Q: What is the target, and where does the design start?

A: The target is a bacterial HMA domain-containing protein: MNDLTFAVSGLTCQGCVRSVTKAIQKSDPQAQVEVNLDEMKLKAQTQLSAAELQARIEAAGFSGHEIAV

The starting binder is an antibody Fv: VH: QVQLVQSGAEVKKPGASVKVSCKASGYTFTKANISWVRQAPGQGIEWMGWIIPDNGNANYAQKVQGRVTMTTDRSTSTAYMDLRSLRSDDTAVYYCARYGPEPIGSGRLTKAKFVWGQGTTVTVSS VL: DVVMTQSPLSLPVTLGQPASISCRSSQSLVDSDGNSLLNWFQQRPGQSPRRLIYKASSRVSGVPDRFSGSGSGTDFTLKISRVEAEDVGFYYCMQMVEISFTFGGGTKVEIK

Computed backbone of the complex, before any changes:
């Protein structure tokens, strides 16, 4: 399990959160995803690597970059 | 200081097109979305769509789907909204807006905020 | 699309009196955390919009405390406890629940 934090442009609404969460869980059904819309941050507890998580965010149509804790 | 500066007023005839520019400064252009809205005279604000500069993906409101194209030029930090097949009810002030964190120095960022362009008046009349 | 309905369309007020603006949405604006994703904007004459309230009741930093928001779900209210001359302008609610953001029709506040 990796604890990953991403800054994600485009996460402006609840519909966006649902879309990106669904894209991540398609590759890791057990992933726990939290989004802070005020900070435009996504936190994930997932078996995916940072590169894989970034790819899932991009597959949902958004743009994300890992940020340090 | 985050700033959005838009192109000047336009007068168009029905059937023409208009392309409004929105030059951004004071932040990394790819780190926030650019939204476009419009406001017809005496009317409310209507969302037209948004674009993610980092990947070029755009989402458009249904009412303007098929007539609007939103683009960016990363080298000039400029967003564009191109509206085609203009009708008289497209007469409005068009605004770009940025939603996202802003730098406040020492590597710190605010919570996500709106910053608006000054508006561009587009008049469509026959 | 989420339809946002504001009332009144015009709100003449006496200086120092309270003002109240209503906004109703065609569907619930509640997110998965229980927050209502409803914003209030002010647009002074000749200016771009300025956000006053987010999440229905949270005041943006620098917005005077005479502005307050309330409500949840589908029914929302913006209140100005004591109207000042600088409060003249248009007020809009906006939802951020769906990708297609939508605004209310606006309320003109003016001093009578």
């Amino acid at each position: 399990m990796n604890d990953l934090t991403f800054a994600v442009s485009g996460l402006t609404c609840q519909g966006c959160v649902r879309s990106v969460t669904k894209a991540i869980q398609k590759s890791d059904p057990q992933a726990q995803v939290e989004v802070n819309l005020d900070e435009m941050k996504l936190k994930a507890q997932t078996q995916l690597s940072a590169a894989e998580l970034q790819a899932r965010i991009e597959a949902a149509g958004f743009s994300g970059h890992e940020i340090a804790v | 200081q985050v700033q959005l500066v838009q192109s000047g007023a336009e007068v168009k005839k029905p059937g023409a097109s208009v392309k409004v520019s929105c030059k951004a400064s004071g932040y990394t252009f790819t780190k926030a979305n650019i939204s476009w809205v419009r406001q017809a005279p005496g009317q409310g604000i209507e969302w037209m769509g948004w674009i993610i500069p980092d990947n070029g993906n755009a989402n458009y409101a249904q009412k303007v789907q098929g007539r609007v194209t939103m683009t960016t030029d990363r080298s000039t930090s400029t967003a564009y909204m191109d509206l085609r097949s203009l009708r008289s009810d497209d007469t409005a002030v068009y605004y770009c807006a940025r939603y996202g964190p802003e730098p406040i120095g020492s590597g710190r960022l605010t919570k996500a905020k709106f910053v608006w362009g000054q508006g561009t008046t587009v008049t469509v009349s026959s | 699309d989420v339809v946002m309905t504001q009332s009144p369309l015009s709100l003449p007020v006496t200086l120092g009196q309270p003002a109240s603006i209503s906004c109703r949405s065609s569907q619930s604006l509640v997110d998965s955390d229980g927050n209502s994703l409803l914003n209030w904007f002010q647009q002074r004459p000749g200016q771009s919009p300025r956000r006053l309230i987010y999440k229905a009741s949270s005041r943006v930093s620098g917005v005077p405390d005479r502005f307050s928001g309330s409500g949840s779900g589908t029914d929302f209210t913006l209140k100005i406890s004591r109207v000042e001359a600088e409060d003249v302008g248009f007020y809009y609610c906006m939802q951020m629940v769906e990708i297609s953001f939508t605004f209310g029709g606006g309320t003109k506040v003016e001093i009578k």

All structures and binding effects here come from computation, not from laboratory measurement. H: and L: mark the heavy and light chains, each numbered sequentially, and residues without a prefix belong to the target. Each mutant is compared with the parent, the best design so far.

Q: How does the starting design sit?

A: CDR-H2 lies against Gly10 and the stretch from Gly61 to His65. CDR-H3 covers Thr12, Asp38 and Met40, while CDR-L3 follows Thr12 and Cys13 into the helix beginning at Gln14. Salt bridges join L:Lys55 to Asp38 and L:Glu98 to Arg18.

Q: What does L:p.Asp31Thr do in CDR-L1?

A: It is predicted to be harmless, and the parent stays. Threonine rests against Gln14 as aspartate does, so the negative charge seems dispensable. Elsewhere, the H:Thr30 backbone gains a hydrogen bond to Ser9, and H:Asp54 loses its bond to His65.

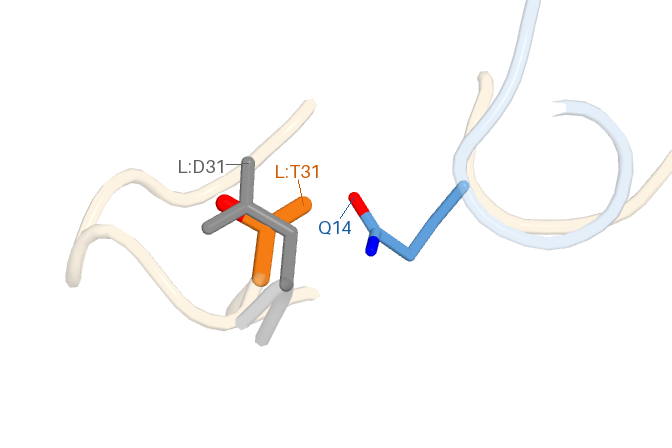
L:p.Asp31Thr beside Gln14, with the old side chain gray, the new one orange and target residues blue. In every panel, a dashed line is a polar contact in that particular model; the text goes by what most predictions agree on, which may be fewer bonds.

Q: How about L:p.Met96Ile in CDR-L3?

A: This mutant underperforms in silico and is dropped. Methionine lies against Thr12, but with isoleucine the complex cannot be placed reliably. A stiffer, branched side chain may fit poorly where a flexible one can bend.

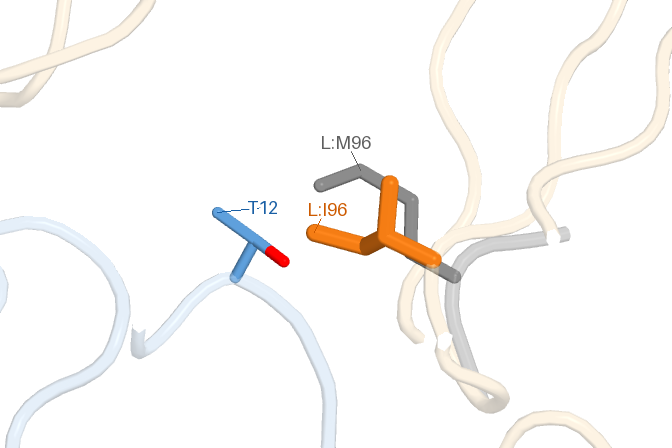
L:p.Met96Ile near Thr12.

Q: What if framework swap L:p.Tyr54Glu accompanies L:p.Phe101Val in CDR-L3?

A: Predicted binding is about the same, so neither is kept. Tyrosine only grazes Asp38, and glutamate puts a like charge near it. Valine does not maintain phenylalanine's contact with Thr12. Both look unfavorable, and the contacts do not explain why the pair is tolerated.

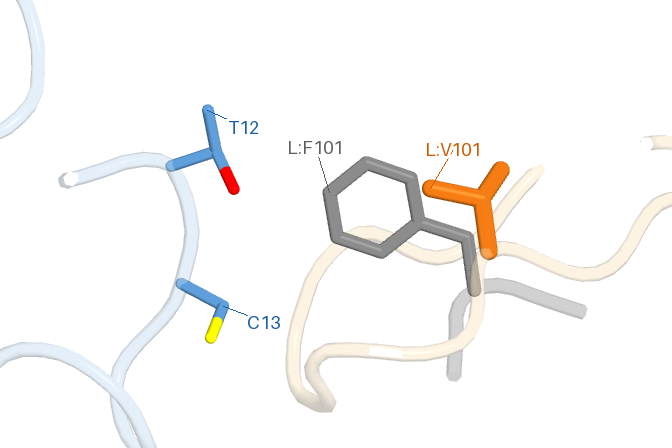
L:p.Phe101Val with Thr12 and Cys13.

Q: And H:p.Ile52Leu in CDR-H2 with L:p.Val97Ala in CDR-L3?

A: The pair is predicted to be harmless, leaving the parent in place. Leucine keeps isoleucine's contact with Phe62 and trades Gly10 for Ser9. Alanine retains valine's backbone hydrogen bond to Gln14 but not to Gly15. The H:Lys31 backbone gains a bond to Ser9, while those from H:Asn33 to Gly10 and H:Asp54 to His65 disappear. A similarly sized aliphatic residue seems acceptable at H:52.

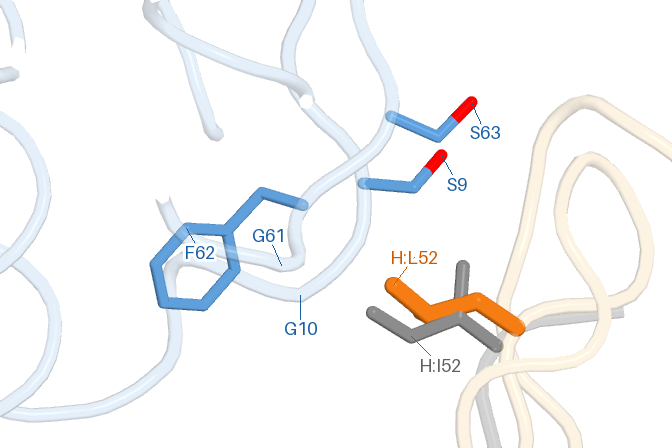
H:p.Ile52Leu among Ser9, Gly10, Gly61, Phe62 and Ser63.

Q: What happens with L:p.Phe101Ser alone?

A: It performs on a par with the parent in silico and is not adopted. Serine, like valine, makes no lasting contact with the target, which suggests that the ring against Thr12 contributes little.

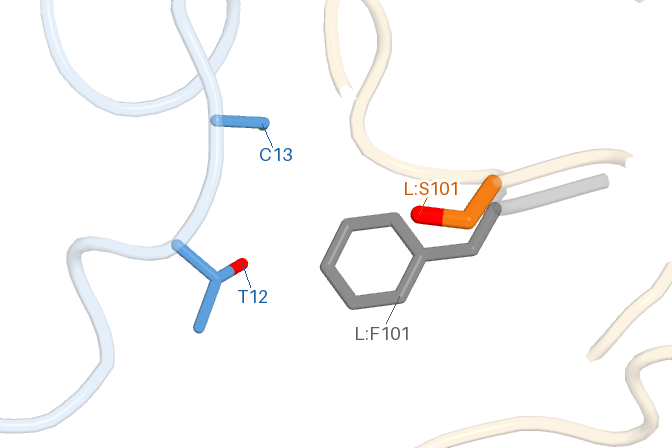
L:p.Phe101Ser with Thr12 and Cys13.

Q: How does H:p.Asn57Glu fare in CDR-H2?

A: Predicted binding is weaker, so asparagine stays. It hydrogen-bonds to the Gly61 backbone, whereas the glutamate mutant has no dependable placement. Glutamate is longer and its carboxylate cannot donate a hydrogen bond, either of which could spoil that contact.

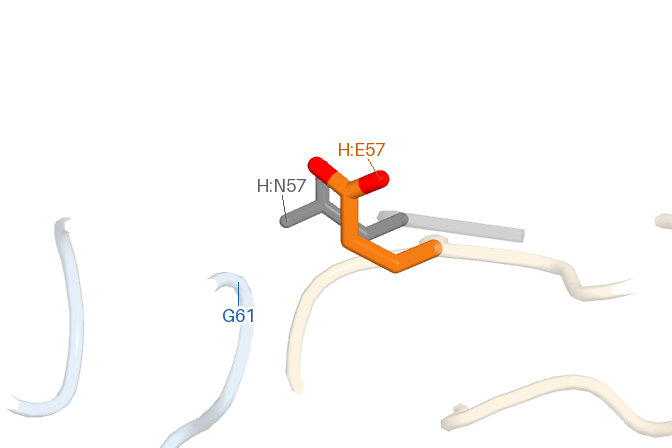
H:p.Asn57Glu near Gly61.

Q: What about H:p.Tyr99Pro in CDR-H3 together with L:p.Val97Asn?

A: The combination is predicted to be harmful and is discarded. In the parent, tyrosine covers Thr12 and Met40, and valine's backbone bonds to Gln14 and Gly15. The mutant's position is uncertain. Proline removes a broad ring and constrains the loop, but asparagine could also be responsible.

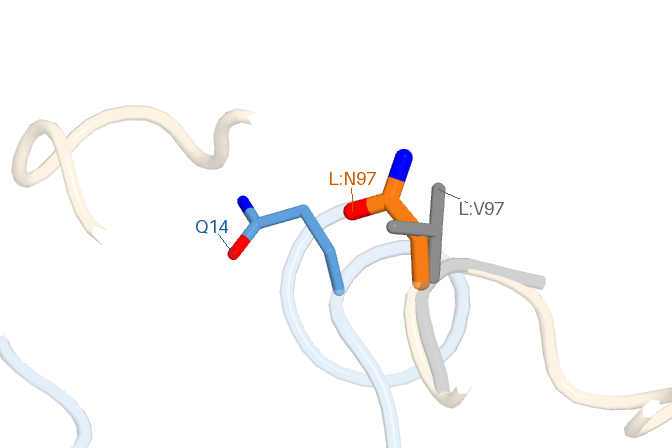
L:p.Val97Asn near Gln14, with the mutant laid onto the parent's pose.

Q: What does L:p.Val97Tyr do?

A: It outperforms the parent in silico and takes its place. Tyrosine lies against Gln14, and L:Leu37 gains contact with the target's Leu37. That added packing may outweigh the hydrogen bonds no longer seen: from this position's backbone to Gln14 and Gly15, from H:Asn33 to Gly10, and from H:Asp54 to His65.

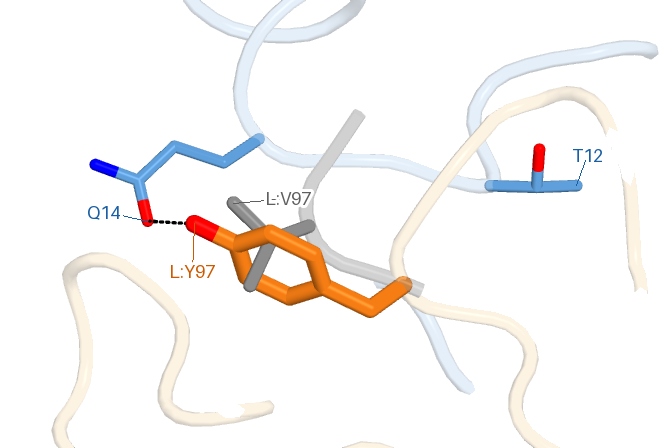
L:p.Val97Tyr with Thr12 and Gln14.

Q: How do H:p.Ile52Lys and L:p.Tyr54Gly fare together?

A: Predicted binding is much weaker, and both are rejected. In this parent, isoleucine lightly brushes Ser9, Gly10 and Gly61 through Ser63, and tyrosine skims Asp38. No trustworthy arrangement emerges for the mutant. Lysine may bring charge into a tight spot, or glycine may loosen the framework; the effects cannot be separated.

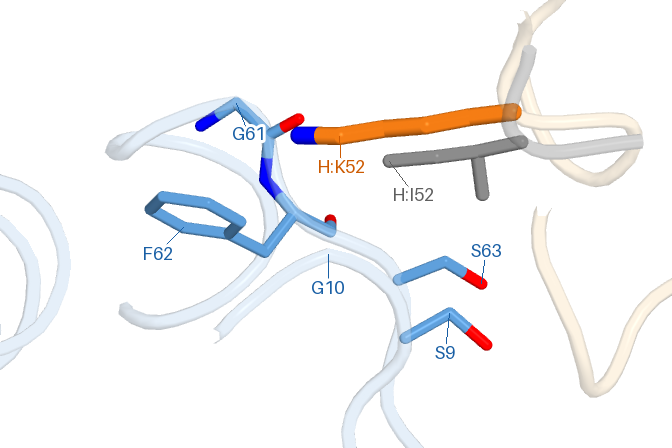
H:p.Ile52Lys near Ser9, Gly10, Gly61, Phe62 and Ser63, with the mutant laid onto the parent's pose.

Q: And L:p.Ser32Lys with L:p.Leu37Pro, both in CDR-L1?

A: They are predicted to be harmless, and the parent is retained. Lysine grazes Gln14, as serine does, and also Val33. Proline gives up the contact with the target's Leu37, while H:Asn55 settles against Ser63. This edge of the interface appears forgiving.

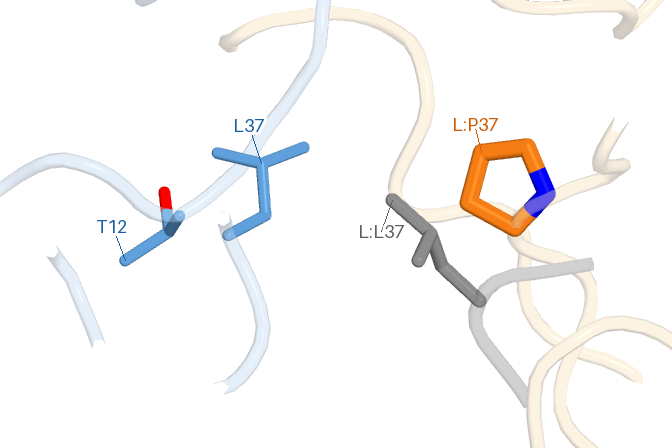
L:p.Leu37Pro with the target's Thr12 and Leu37.

Q: What comes of H:p.Lys31Asn in CDR-H1 plus L:p.Asp31Thr?

A: Predicted binding is essentially unchanged, so neither carries forward. Asparagine loses lysine's hydrogen bond and packing with His65. Threonine sits against Gln14, where aspartate only brushes Gln14 and Leu37. These changes may offset each other, or both may matter little.

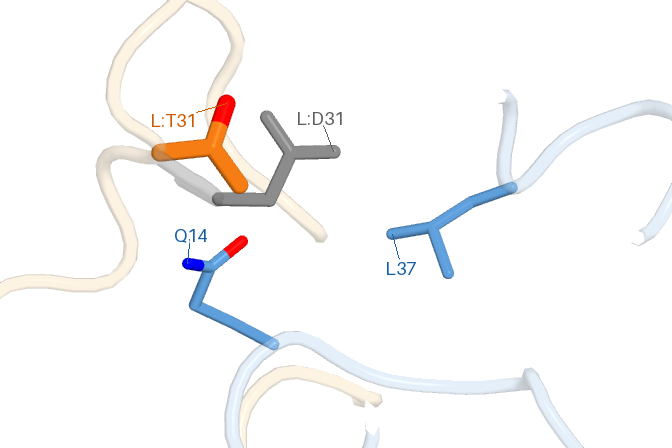
L:p.Asp31Thr with the target's Gln14 and Leu37.

Q: What about H:p.Tyr99Arg and H:p.Pro101Leu in CDR-H3?

A: The mutant underperforms badly in silico and is set aside. The parent's tyrosine rests on Met40, with proline just reaching Glu39 and Met40. After the swaps, the binding mode is unresolved. Arginine may suit the greasy methionine poorly, and losing proline may relax the loop, but neither is tested alone.

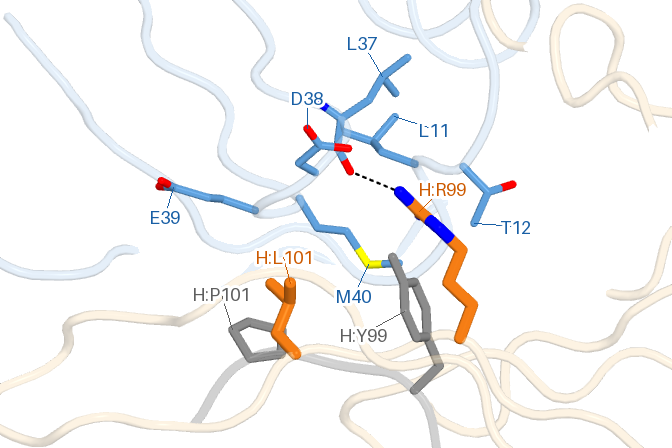
H:p.Tyr99Arg and H:p.Pro101Leu with the target's Leu11, Thr12, Leu37, Asp38, Glu39 and Met40.

Q: How does H:p.Ile52Trp do alongside L:p.Asp31Met?

A: This pair is predicted to be very harmful, and the parent stands. Isoleucine's light contacts around Gly10 and Phe62, and aspartate's with Gln14 and Leu37, give way to a complex with no reliable geometry. Tryptophan may be too bulky, though methionine could contribute.

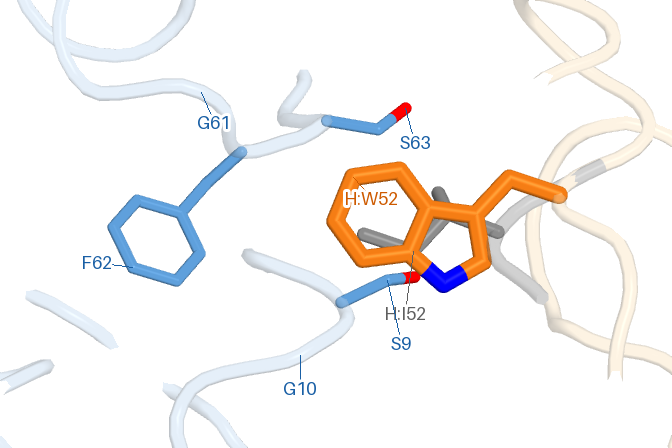
H:p.Ile52Trp among Ser9, Gly10, Gly61, Phe62 and Ser63.

Q: What is the effect of H:p.Leu109Arg in CDR-H3?

A: Predicted binding is stronger, and this mutant becomes the parent. Leucine only skims Ile67, while arginine also comes within reach of Ala7 and Glu39. A positive charge near acidic Glu39 is a plausible benefit, although such faint contacts do not establish the cause.

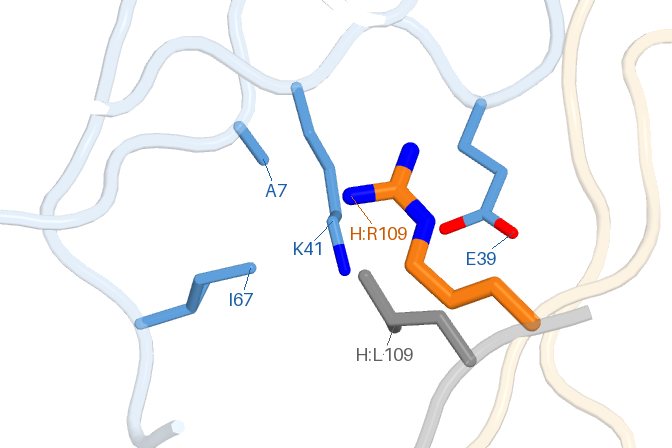
H:p.Leu109Arg with Ala7, Glu39, Lys41 and Ile67.

Q: And H:p.Ile52Tyr on its own?

A: It underperforms by a wide margin in silico, so isoleucine remains. In this parent, isoleucine fits against Ser9, Gly10 and Phe62. Tyrosine keeps Ser9 and Phe62 and adds Ser63, but both it and H:Trp50 lose Gly10. The ring probably hinders close approach to that glycine. A size limit would also fit the leucine, lysine and tryptophan mutants.

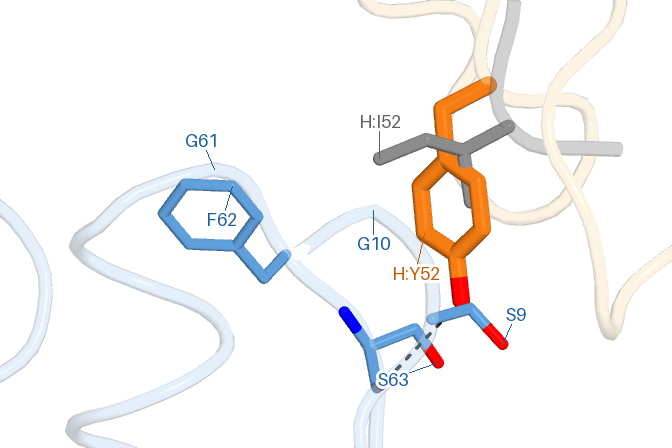
H:p.Ile52Tyr among Ser9, Gly10, Gly61, Phe62 and Ser63.

Q: What does H:p.Lys111Arg change in CDR-H3?

A: The swap is predicted to be harmless and is not kept. Both residues lie against Asp38 and form a salt bridge with it, so either positive side chain seems to serve.

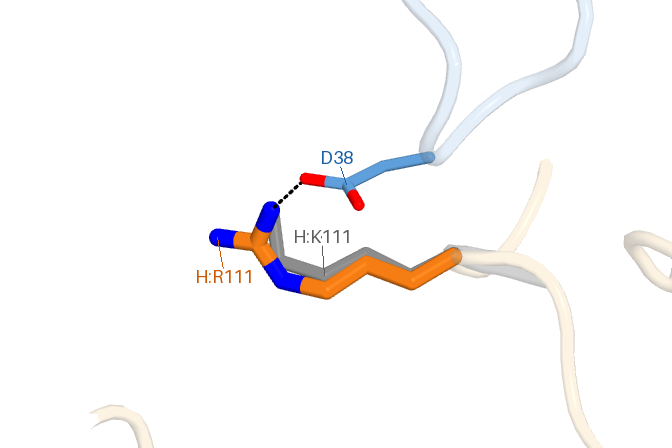
H:p.Lys111Arg beside Asp38.

Q: How about H:p.Lys31Leu with L:p.Asp31Gly?

A: Together they are predicted to be helpful, and both enter the parent. Lysine brushes Ser9 and His65, leucine only Ser9, and glycine retains just a trace of aspartate's contact with Gln14. However, H:Trp50 now meets Cys16, and L:Leu37 meets Gln14. The gain may come from neighbors settling closer, though neither swap can be credited alone.

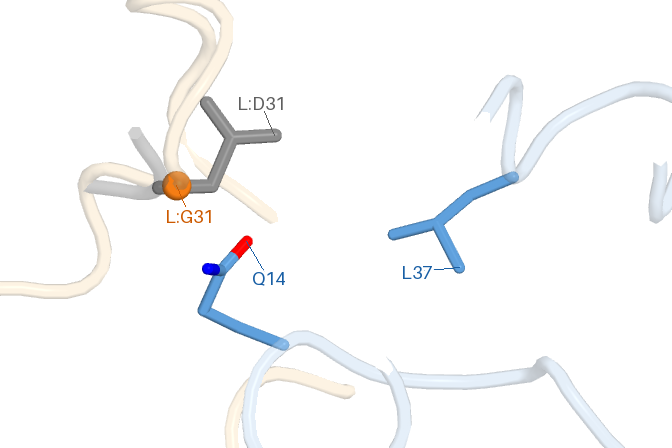
L:p.Asp31Gly with the target's Gln14 and Leu37.

Q: What happens with H:p.Asn33Ile in CDR-H1 and L:p.Lys55Arg in CDR-L2?

A: The mutant outperforms the parent in silico and replaces it. Asparagine's hydrogen bond to the Gly10 backbone gives way to isoleucine packing against Thr12, while arginine preserves lysine's salt bridge with Asp38. Nonpolar contact may suit threonine's methyl group, but the two contributions are not isolated.

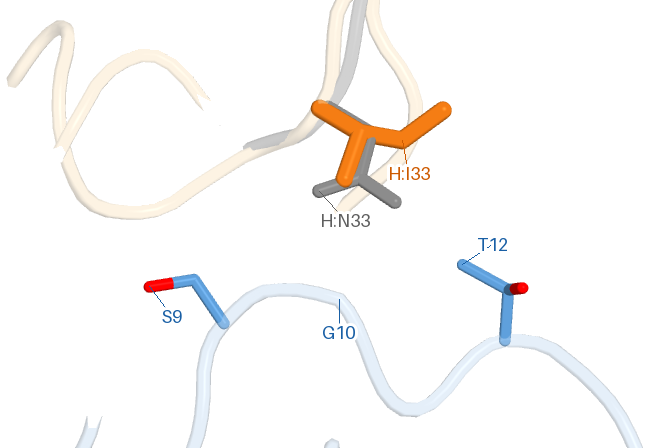
H:p.Asn33Ile with Ser9, Gly10 and Thr12.

Q: Which design is best overall?

A: That last mutant, whose predicted binding is much stronger than the starting design's. It carries H:p.Lys31Leu, H:p.Asn33Ile, H:p.Leu109Arg, L:p.Asp31Gly, L:p.Lys55Arg and L:p.Val97Tyr.

Its sequence is: VH: QVQLVQSGAEVKKPGASVKVSCKASGYTFTLAIISWVRQAPGQGIEWMGWIIPDNGNANYAQKVQGRVTMTTDRSTSTAYMDLRSLRSDDTAVYYCARYGPEPIGSGRRTKAKFVWGQGTTVTVSS VL: DVVMTQSPLSLPVTLGQPASISCRSSQSLVGSDGNSLLNWFQQRPGQSPRRLIYRASSRVSGVPDRFSGSGSGTDFTLKISRVEAEDVGFYYCMQMYEISFTFGGGTKVEIK

The interface is modelled with confidence. H:Arg109 now lies against Glu39 and Lys41 and hydrogen-bonds to the Glu39 backbone. L:Tyr97 rests on Gln14, makes backbone bonds to Gln14 and Gly15, and also hydrogen-bonds to Arg18.

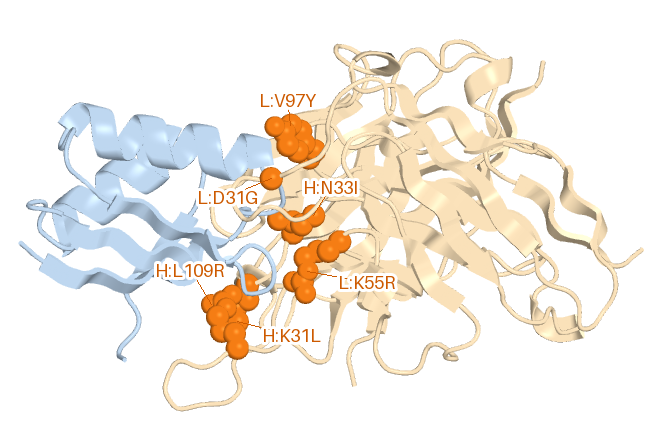
The final complex, with the target pale blue, the binder pale orange and side chains that differ from the start as orange spheres.

Q: So what does this target want from a binder?

A: The predictions favor close, largely nonpolar cover of the Ser9 to Thr12 stretch. That means a compact aliphatic residue at H:52, beside H:Trp50, and methionine rather than isoleucine at L:96. Isoleucine at H:33 fits this pattern, though its evidence comes from a paired swap. H:Tyr99 and H:Pro101 over Met40 look worth preserving.

Around that core, they favor neutral amides at H:55 and H:57 for the backbone near Gly61, and tyrosine at L:97 against Gln14. Lysine or arginine at H:111 and L:55 complements Asp38, arginine at H:109 suits Glu39, and L:Glu98 pairs with Arg18. L:101 and much of the CDR-L1 edge appear tolerant, with small residues acceptable at L:31.

The clearest things to avoid are tyrosine at H:52, glutamate at H:57 and isoleucine at L:96. Tryptophan or lysine at H:52, and proline or arginine at H:99, are also suspect, since each appears only in a pair predicted to be harmful.